Interviewer: The target is a DUF3168 domain-containing protein from Streptomyces: MRPVVRFPDVEALTLAHLRKVIPGFQGGPDVPQDLASRLPFTTVERNGGVTRWPALDQAVLALYVYGADRATAHDRLQEVLAHLHAMPGSAPLVSRTYTIAGAQFTPDPLTDGPRWYASVGVAVRPEKGIG

The starting minibinder is: SLDDFDPDDRRAMRDAVAEYRRAKRDYDPDDDDDGRRLKAALLNLLKVYDDARKFFDDHGLSYDEFKRFVRRLLR

This is the structural model for those sequences.
Amino acid sequence: MRPVVRFPDVEALTLAHLRKVIPGFQGGPDVPQDLASRLPFTTVERNGGVTRWPALDQAVLALYVYGADRATAHDRLQEVLAHLHAMPGSAPLVSRTYTIAGAQFTPDPLTDGPRWYASVGVAVRPEKGIG
Amino acid sequence: SLDDFDPDDRRAMRDAVAEYRRAKRDYDPDDDDDGRRLKAALLNLLKVYDDARKFFDDHGLSYDEFKRFVRRLLR
Repeated sequence: MRPVVRFPDVEALTLAHLRKVIPGFQGGPDVPQDLASRLPFTTVERNGGVTRWPALDQAVLALYVYGADRATAHDRLQEVLAHLHAMPGSAPLVSRTYTIAGAQFTPDPLTDGPRWYASVGVAVRPEKGIG
Repeated sequence: SLDDFDPDDRRAMRDAVAEYRRAKRDYDPDDDDDGRRLKAALLNLLKVYDDARKFFDDHGLSYDEFKRFVRRLLR
């Protein structure tokens, strides 16, 4: 008999963790309508992964950090990455994290303004299920 | 609905982009005044974009539509 399980929303889980561990963290799943007032701003978007039912969801997250300058966006991305890779020790459903793409400078295509990118795999266990 | 976007707001977007492009072009990383100018120009550009996105959202237009509008405006 196969258990019926539900996996957590990895975008929401990740953002909630980052808000907890990074003082003054500004982030969301999308670029906000008030980006100018929220820099440095981090987007966390799930753009892939493989779910291995019922045991594991291997999410691939795209991370962009928008900043007022190149160094600020870089430094926030590095802080985000450090906390993401520490999640298996502190976030209860996160089994492991791994690098998909390392940090790279990827200017905002709308403004050519400073933005850094990375991609991290986040493997999560299911929430409690029916069996 | 894109037709409702004010010509003055279109001009403000073009002007903000032009100023940011000038600040980037003229930027010397060893000159603190250039760095301050570049940051100020970027923040103004982002504020002008934020105002335009609010107009799009208030009129039920998607972020993808906003992005296409910006690309057409800057050609």

Designer: Every structure and outcome here is a computed prediction, and none is a measurement.

Interviewer: What happens when the binder is edited from leucine 42 to phenylalanine?

Designer: Computed binding goes up sharply. On helix 2, the leucine rests against the target's Ala68 and Pro114. The ring keeps both and also reaches Gly113, so it probably fills the space better. Elsewhere, binder Tyr20 replaces Lys24 in hydrogen bonding to the target's Asp112 backbone, while binder Leu46 and Asp50 gain contacts and Leu45 loses touch. This mutant becomes the reference, the design that edits are made on and compared with.

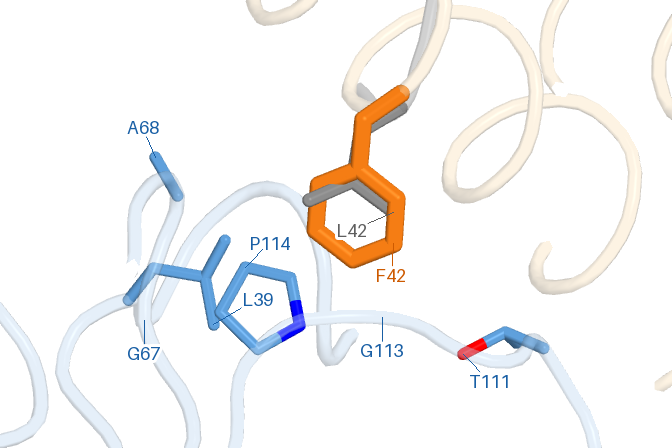
Leucine 42 to phenylalanine, with the old side chain gray, the new one orange, and target residues including Ala68, Gly113 and Pro114 blue. These views use one predicted model apiece and draw its polar contacts as dashes; the description keeps to bonds found in a majority of the models.

Interviewer: What about aspartate 57 to glutamine?

Designer: Computed binding holds about level. The aspartate, on helix 2, only grazes the target's Gln33. The longer glutamine makes fuller contact, but with no evident benefit, so the reference stays.

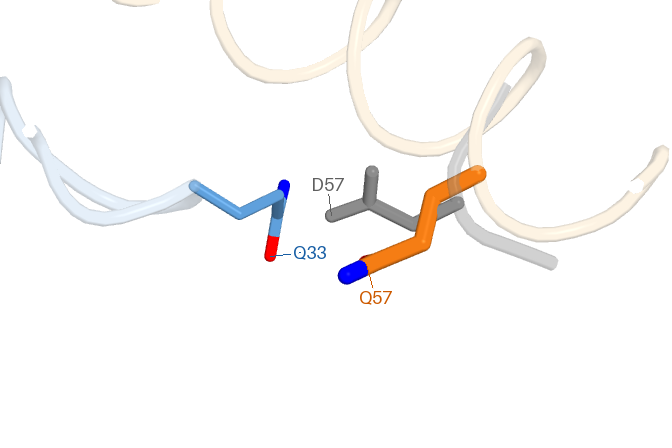
Aspartate 57 to glutamine, beside target Gln33.

Interviewer: And aspartate 50 to asparagine?

Designer: That mutant underperforms badly in silico. From helix 2, Asp50 lies along the target's Gln33, Asp34 and Leu35, and hydrogen bonds to Gln33 and the backbone of Leu35 and Ala36. Asparagine only leans on Gln33. The side chains are similar in size, so I infer that the charged carboxylate matters, as it is well suited to accepting bonds from backbone NH groups.

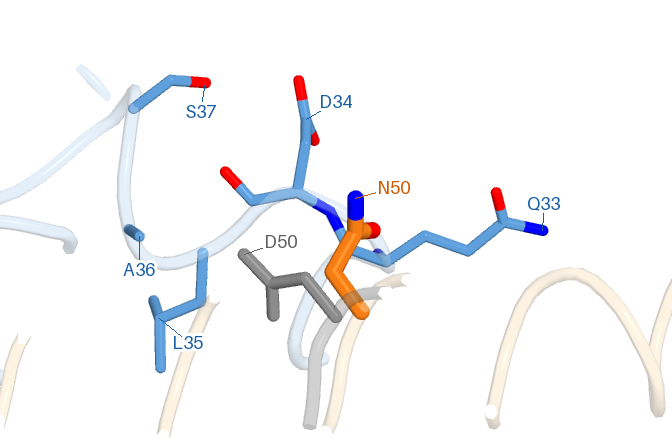
Aspartate 50 to asparagine, with target residues Gln33 through Ser37.

Interviewer: How does tyrosine 20 to leucine fare?

Designer: Computed binding goes down steeply. Tyr20 reaches from helix 1 to hydrogen bond with the backbone of the target's Asp112. Leucine is shorter, has no hydroxyl and merely brushes the target's Thr111. Losing that polar anchor is the likely cost.

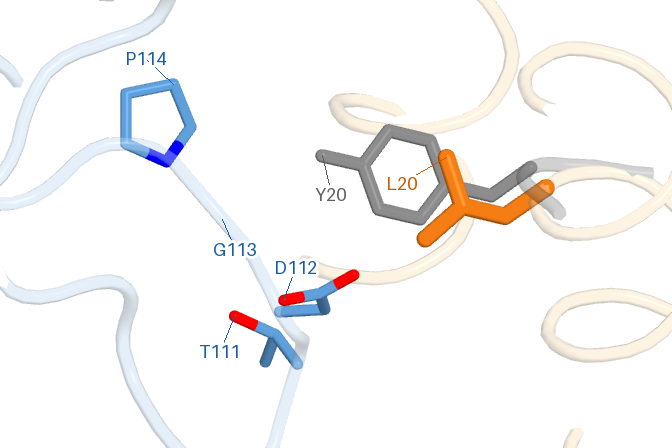
Tyrosine 20 to leucine, near target Thr111, Asp112, Gly113 and Pro114.

Interviewer: Take leucine 46 to isoleucine together with lysine 54 to isoleucine.

Designer: The pair underperforms in silico. Both sit on helix 2. Leu46 nestles against the target's Leu35, Ala36 and Leu39, and isoleucine, which branches closer to the backbone, trades Leu39 for Thr111. At binder position 54, most of the contact with target Gln33 disappears. Either edit could be responsible.

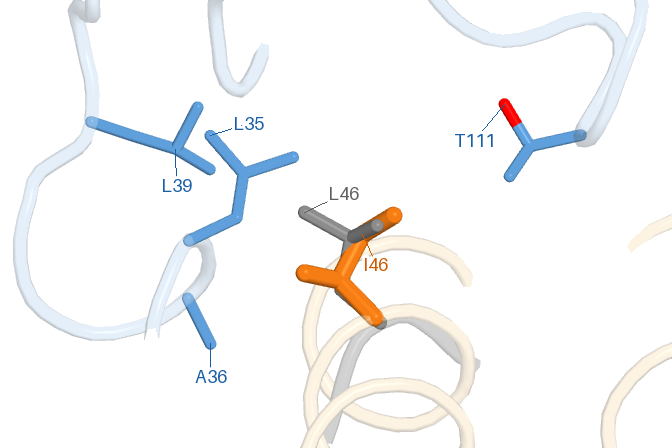
Leucine 46 to isoleucine, among target Leu35, Ala36, Leu39 and Thr111.

Interviewer: What of arginine 53 to lysine with aspartate 57 to asparagine?

Designer: Computed binding goes down. Arg53, on helix 2, hydrogen bonds to the target's backbone at Val31 and Pro32, whereas lysine keeps only the Pro32 bond. Binder position 57 also loses its faint touch on target Gln33. Arginine's broad guanidinium group may bridge backbone carbonyls better, though this mutant doesn't separate the edits.

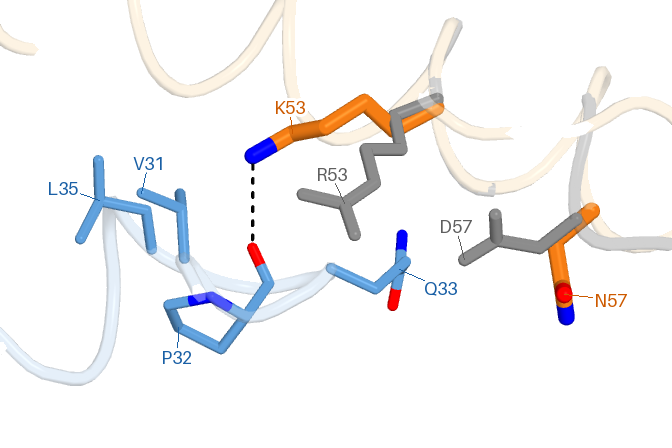
Arginine 53 to lysine and aspartate 57 to asparagine, with target Val31, Pro32 and Gln33.

Interviewer: And proline 7 to aspartate with leucine 74 to valine?

Designer: This mutant outperforms the reference in silico. Position 7 is on helix 1 and position 74 on helix 3, and neither holds a target contact before or after. Binder Tyr63 even loses touch with target Leu110, so the contacts don't explain the gain, and neither edit can take sole credit. Both join Phe42 in the new reference.

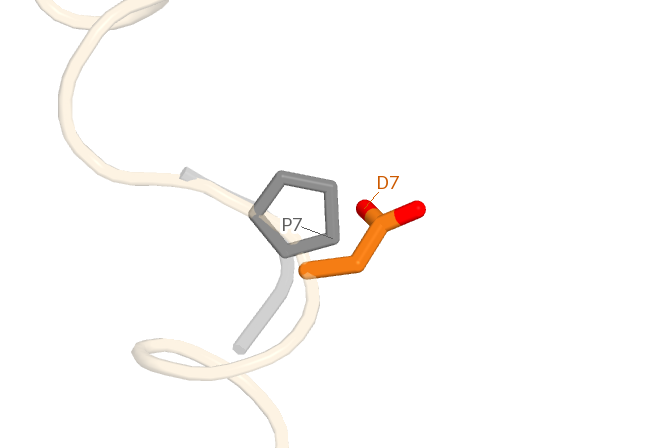
Proline 7 to aspartate, with no target residue near enough to draw.

Interviewer: What does aspartate 57 to serine do?

Designer: It leaves computed binding about where it was. Serine gives up the marginal contact with target Gln33, which suggests that contact contributes little. The reference keeps its aspartate.

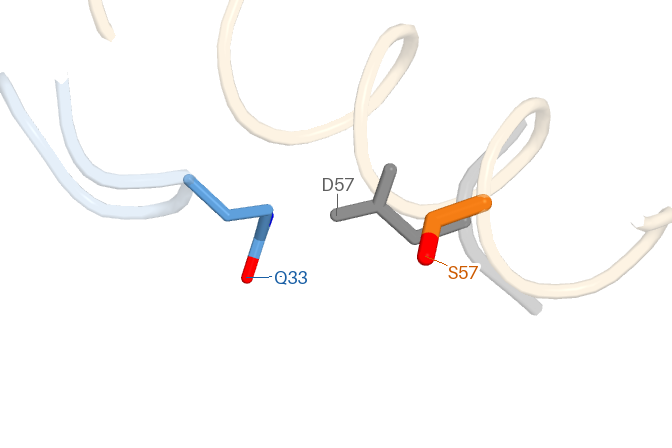
Aspartate 57 to serine, next to target Gln33.

Interviewer: How about methionine 13 to leucine?

Designer: The mutant roughly ties with the reference in silico and isn't kept. One hydrophobic residue replaces another on helix 1, and neither steadily engages the target.

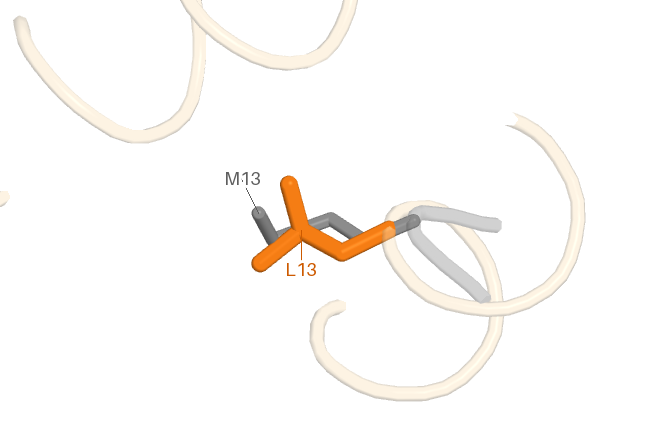
Methionine 13 to leucine, with no target residue in drawing range.

Interviewer: Consider aspartate 64 to serine plus phenylalanine 69 to leucine.

Designer: Together they send computed binding down. Neither helix 3 position has a lasting target contact in either form, yet binder Tyr63 parts from target Val31, and binder Asp50 stops nestling against target Leu35. The edits may shift how the helices sit together, but I can't say which matters.

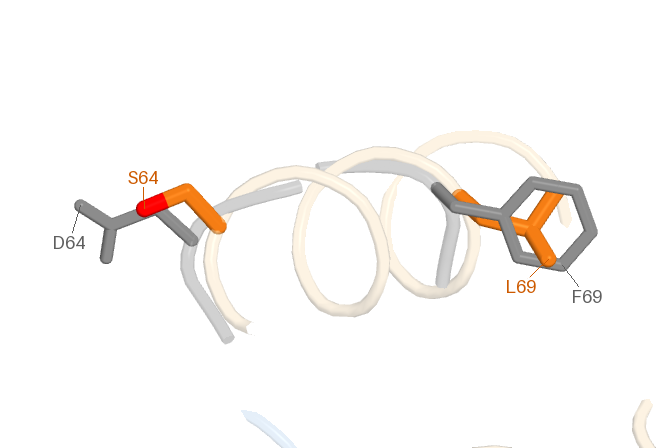
Aspartate 64 to serine and phenylalanine 69 to leucine, with no target residue close enough to show.

Interviewer: What comes of aspartate 57 to glutamine with lysine 67 to tyrosine?

Designer: A large drop in computed binding. Gln57 meets the target's Gln33, as it did when it made little difference alone, so suspicion falls on Tyr67 in helix 3. Like the lysine, it touches target Leu110, but binder Tyr63 loses target Val31. Perhaps the rigid ring fits less well than a flexible chain, or the positive charge is missed.

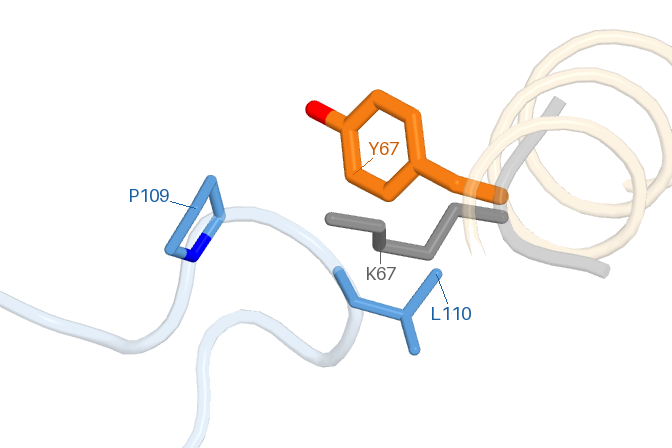
Lysine 67 to tyrosine, beside target Pro109 and Leu110.

Interviewer: And lysine 24 to tyrosine with phenylalanine 42 to methionine?

Designer: In silico, it underperforms. Lys24, on helix 1, forms a salt bridge with the target's Asp112, while tyrosine finds no stable partner. Methionine retains the ring's contacts with target Ala68, Gly113 and Pro114. The broken charge pair is the more visible suspect, although both edits could contribute.

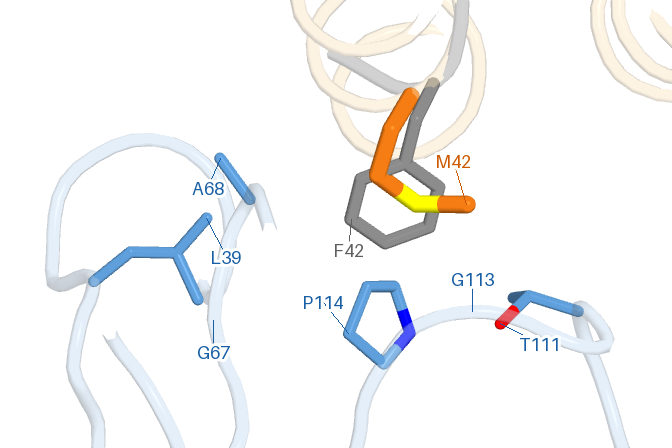
Phenylalanine 42 to methionine, with target residues including Ala68, Gly113 and Pro114.

Interviewer: What about aspartate 28 to asparagine?

Designer: Computed binding is essentially unchanged. This binder loop position has no persistent target contact with or without its charge, and the edit isn't carried forward.

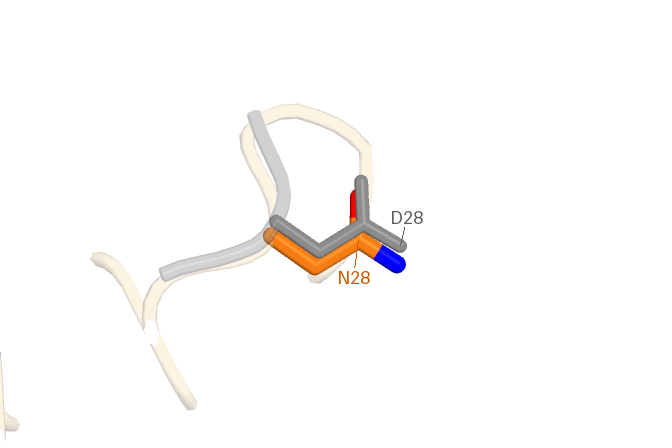
Aspartate 28 to asparagine, with no target residue near enough to appear.

Interviewer: How does tyrosine 49 to serine turn out?

Designer: It underperforms by a wide margin in silico. The Tyr49 ring, on helix 2, lies against the target's Leu110 and Thr111, whereas serine scarcely reaches Leu110. That loop seems to need a broad side chain to cover it. Binder Asp50 also loses its backbone hydrogen bond with target Gln33.

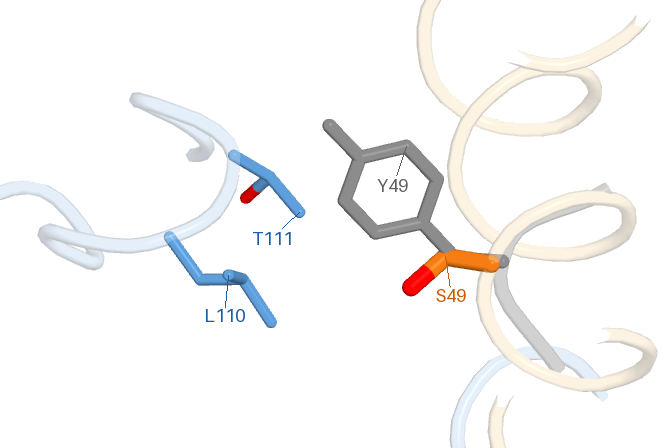
Tyrosine 49 to serine, facing target Leu110 and Thr111.

Interviewer: Take leucine 46 to phenylalanine with lysine 47 to proline.

Designer: Computed binding goes far down, and the mutant can't be placed reliably on the target, so its contacts are unknown. In the reference, Leu46 fits against the target's Leu35, Ala36 and Leu39, and binder Lys47 skims that alanine. Proline lacks the backbone NH a helix relies on and may distort helix 2, while phenylalanine may crowd the patch. Either could be the cause.

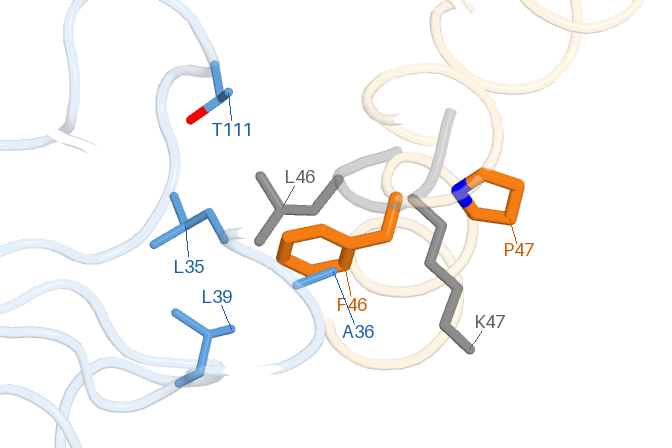
Leucine 46 to phenylalanine and lysine 47 to proline, overlaid on the reference's pose near target Leu35, Ala36, Leu39 and Thr111.

Interviewer: What does lysine 24 to tyrosine do alone?

Designer: Computed binding goes down. The salt bridge to target Asp112 disappears again, and binder Asp50 loses some contact with target Gln33 and Leu35. A neutral ring apparently can't stand in for the positive charge. This edit could account for the earlier loss alongside Met42, though methionine's own effect remains unsettled.

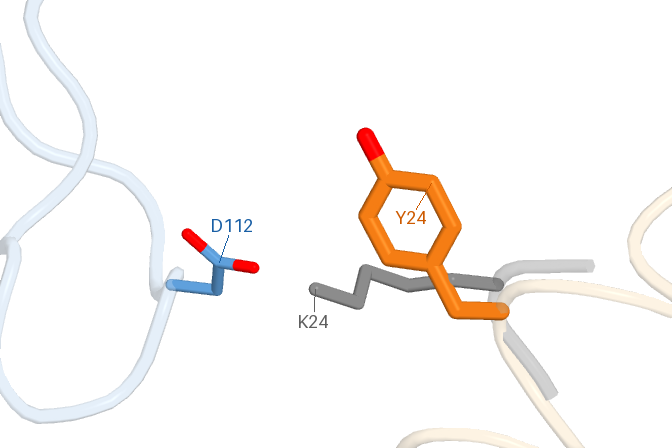
Lysine 24 to tyrosine, near target Asp112.

Interviewer: And serine 62 to aspartate with arginine 71 to aspartate?

Designer: That combination underperforms in silico. Position 62 is in a binder loop and 71 on helix 3, both without steady target contacts before or after. Binder Tyr63 regains target Leu110, while binder Asp50 sits less snugly against target Leu35. The added negative charge might be unfavorable near the target's aspartates, but the contacts give no clear explanation.

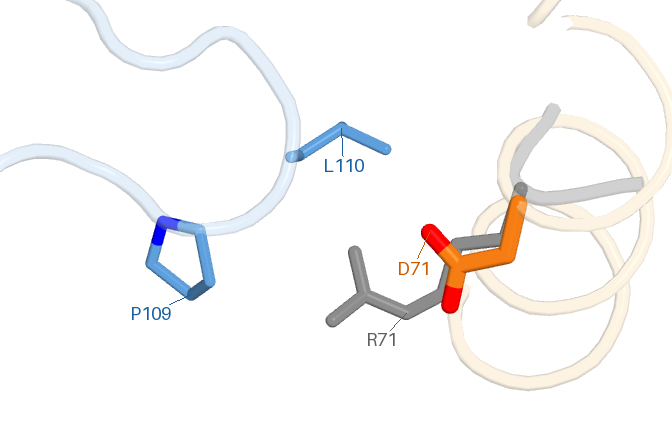
Arginine 71 to aspartate, with target Pro109 and Leu110.

Interviewer: How about arginine 71 to isoleucine?

Designer: It performs much like the reference in silico. Isoleucine lightly brushes target Leu110, where arginine had no regular contact. The positive charge here appears dispensable, and the reference stands.

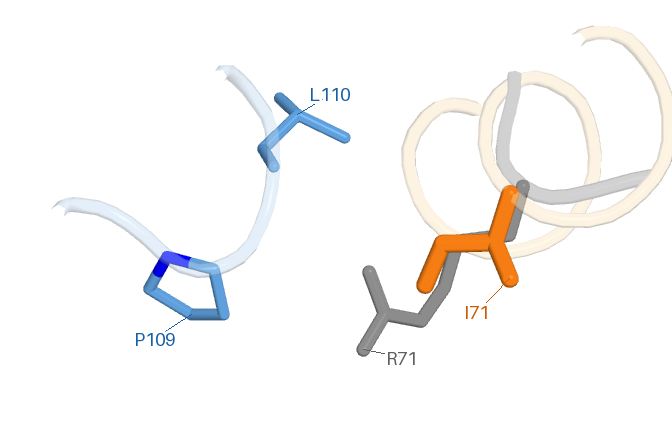
Arginine 71 to isoleucine, alongside target Pro109 and Leu110.

Interviewer: Which design comes out best overall?

Designer: The one carrying leucine 42 to phenylalanine, proline 7 to aspartate and leucine 74 to valine. It far outperforms the start in silico, and its interface is predicted with confidence. Its sequence is: SLDDFDDDDRRAMRDAVAEYRRAKRDYDPDDDDDGRRLKAAFLNLLKVYDDARKFFDDHGLSYDEFKRFVRRLVR

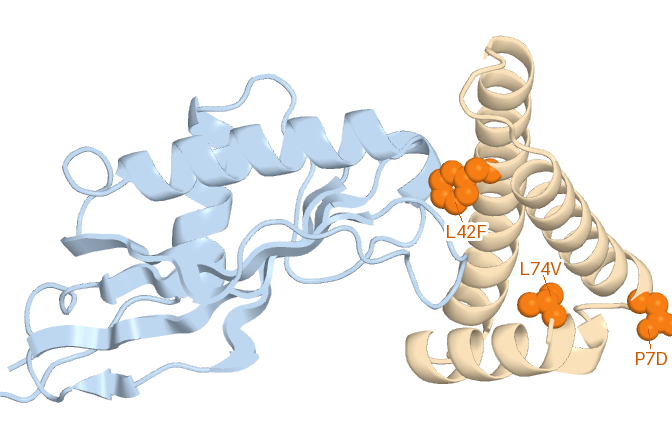
The final complex, with the target pale blue, the binder pale orange, and the edited side chains Asp7, Phe42 and Val74 as orange spheres.

Interviewer: So what does this target want from a binder?

Designer: The predictions favor fitted nonpolar surfaces along helix 2: Phe42 against the target's Ala68, Gly113 and Pro114, Leu46 against its Leu35, Ala36 and Leu39, and Tyr49 over its Leu110 and Thr111. From helix 3, binder Phe66, Lys67 and Val70 also gather around that Leu110.

Much of the site is loop, and the predictions favor polar groups that meet the target's backbone: a carboxylate at binder position 50, a tyrosine at 20 and probably an arginine at 53. Binder Lys24 and Lys39 pair with target Asp112 and Asp69, respectively, though position 39 is untested.

Binder positions 13, 28 and 57 tolerate the single edits tried, and 71 accepts isoleucine. The predictions argue against shrinking Tyr20 or Tyr49 and against neutralizing Asp50 or Lys24. Less certainly, because the evidence comes from paired edits, they also disfavor a ring at 46 or 67 and a proline within helix 2.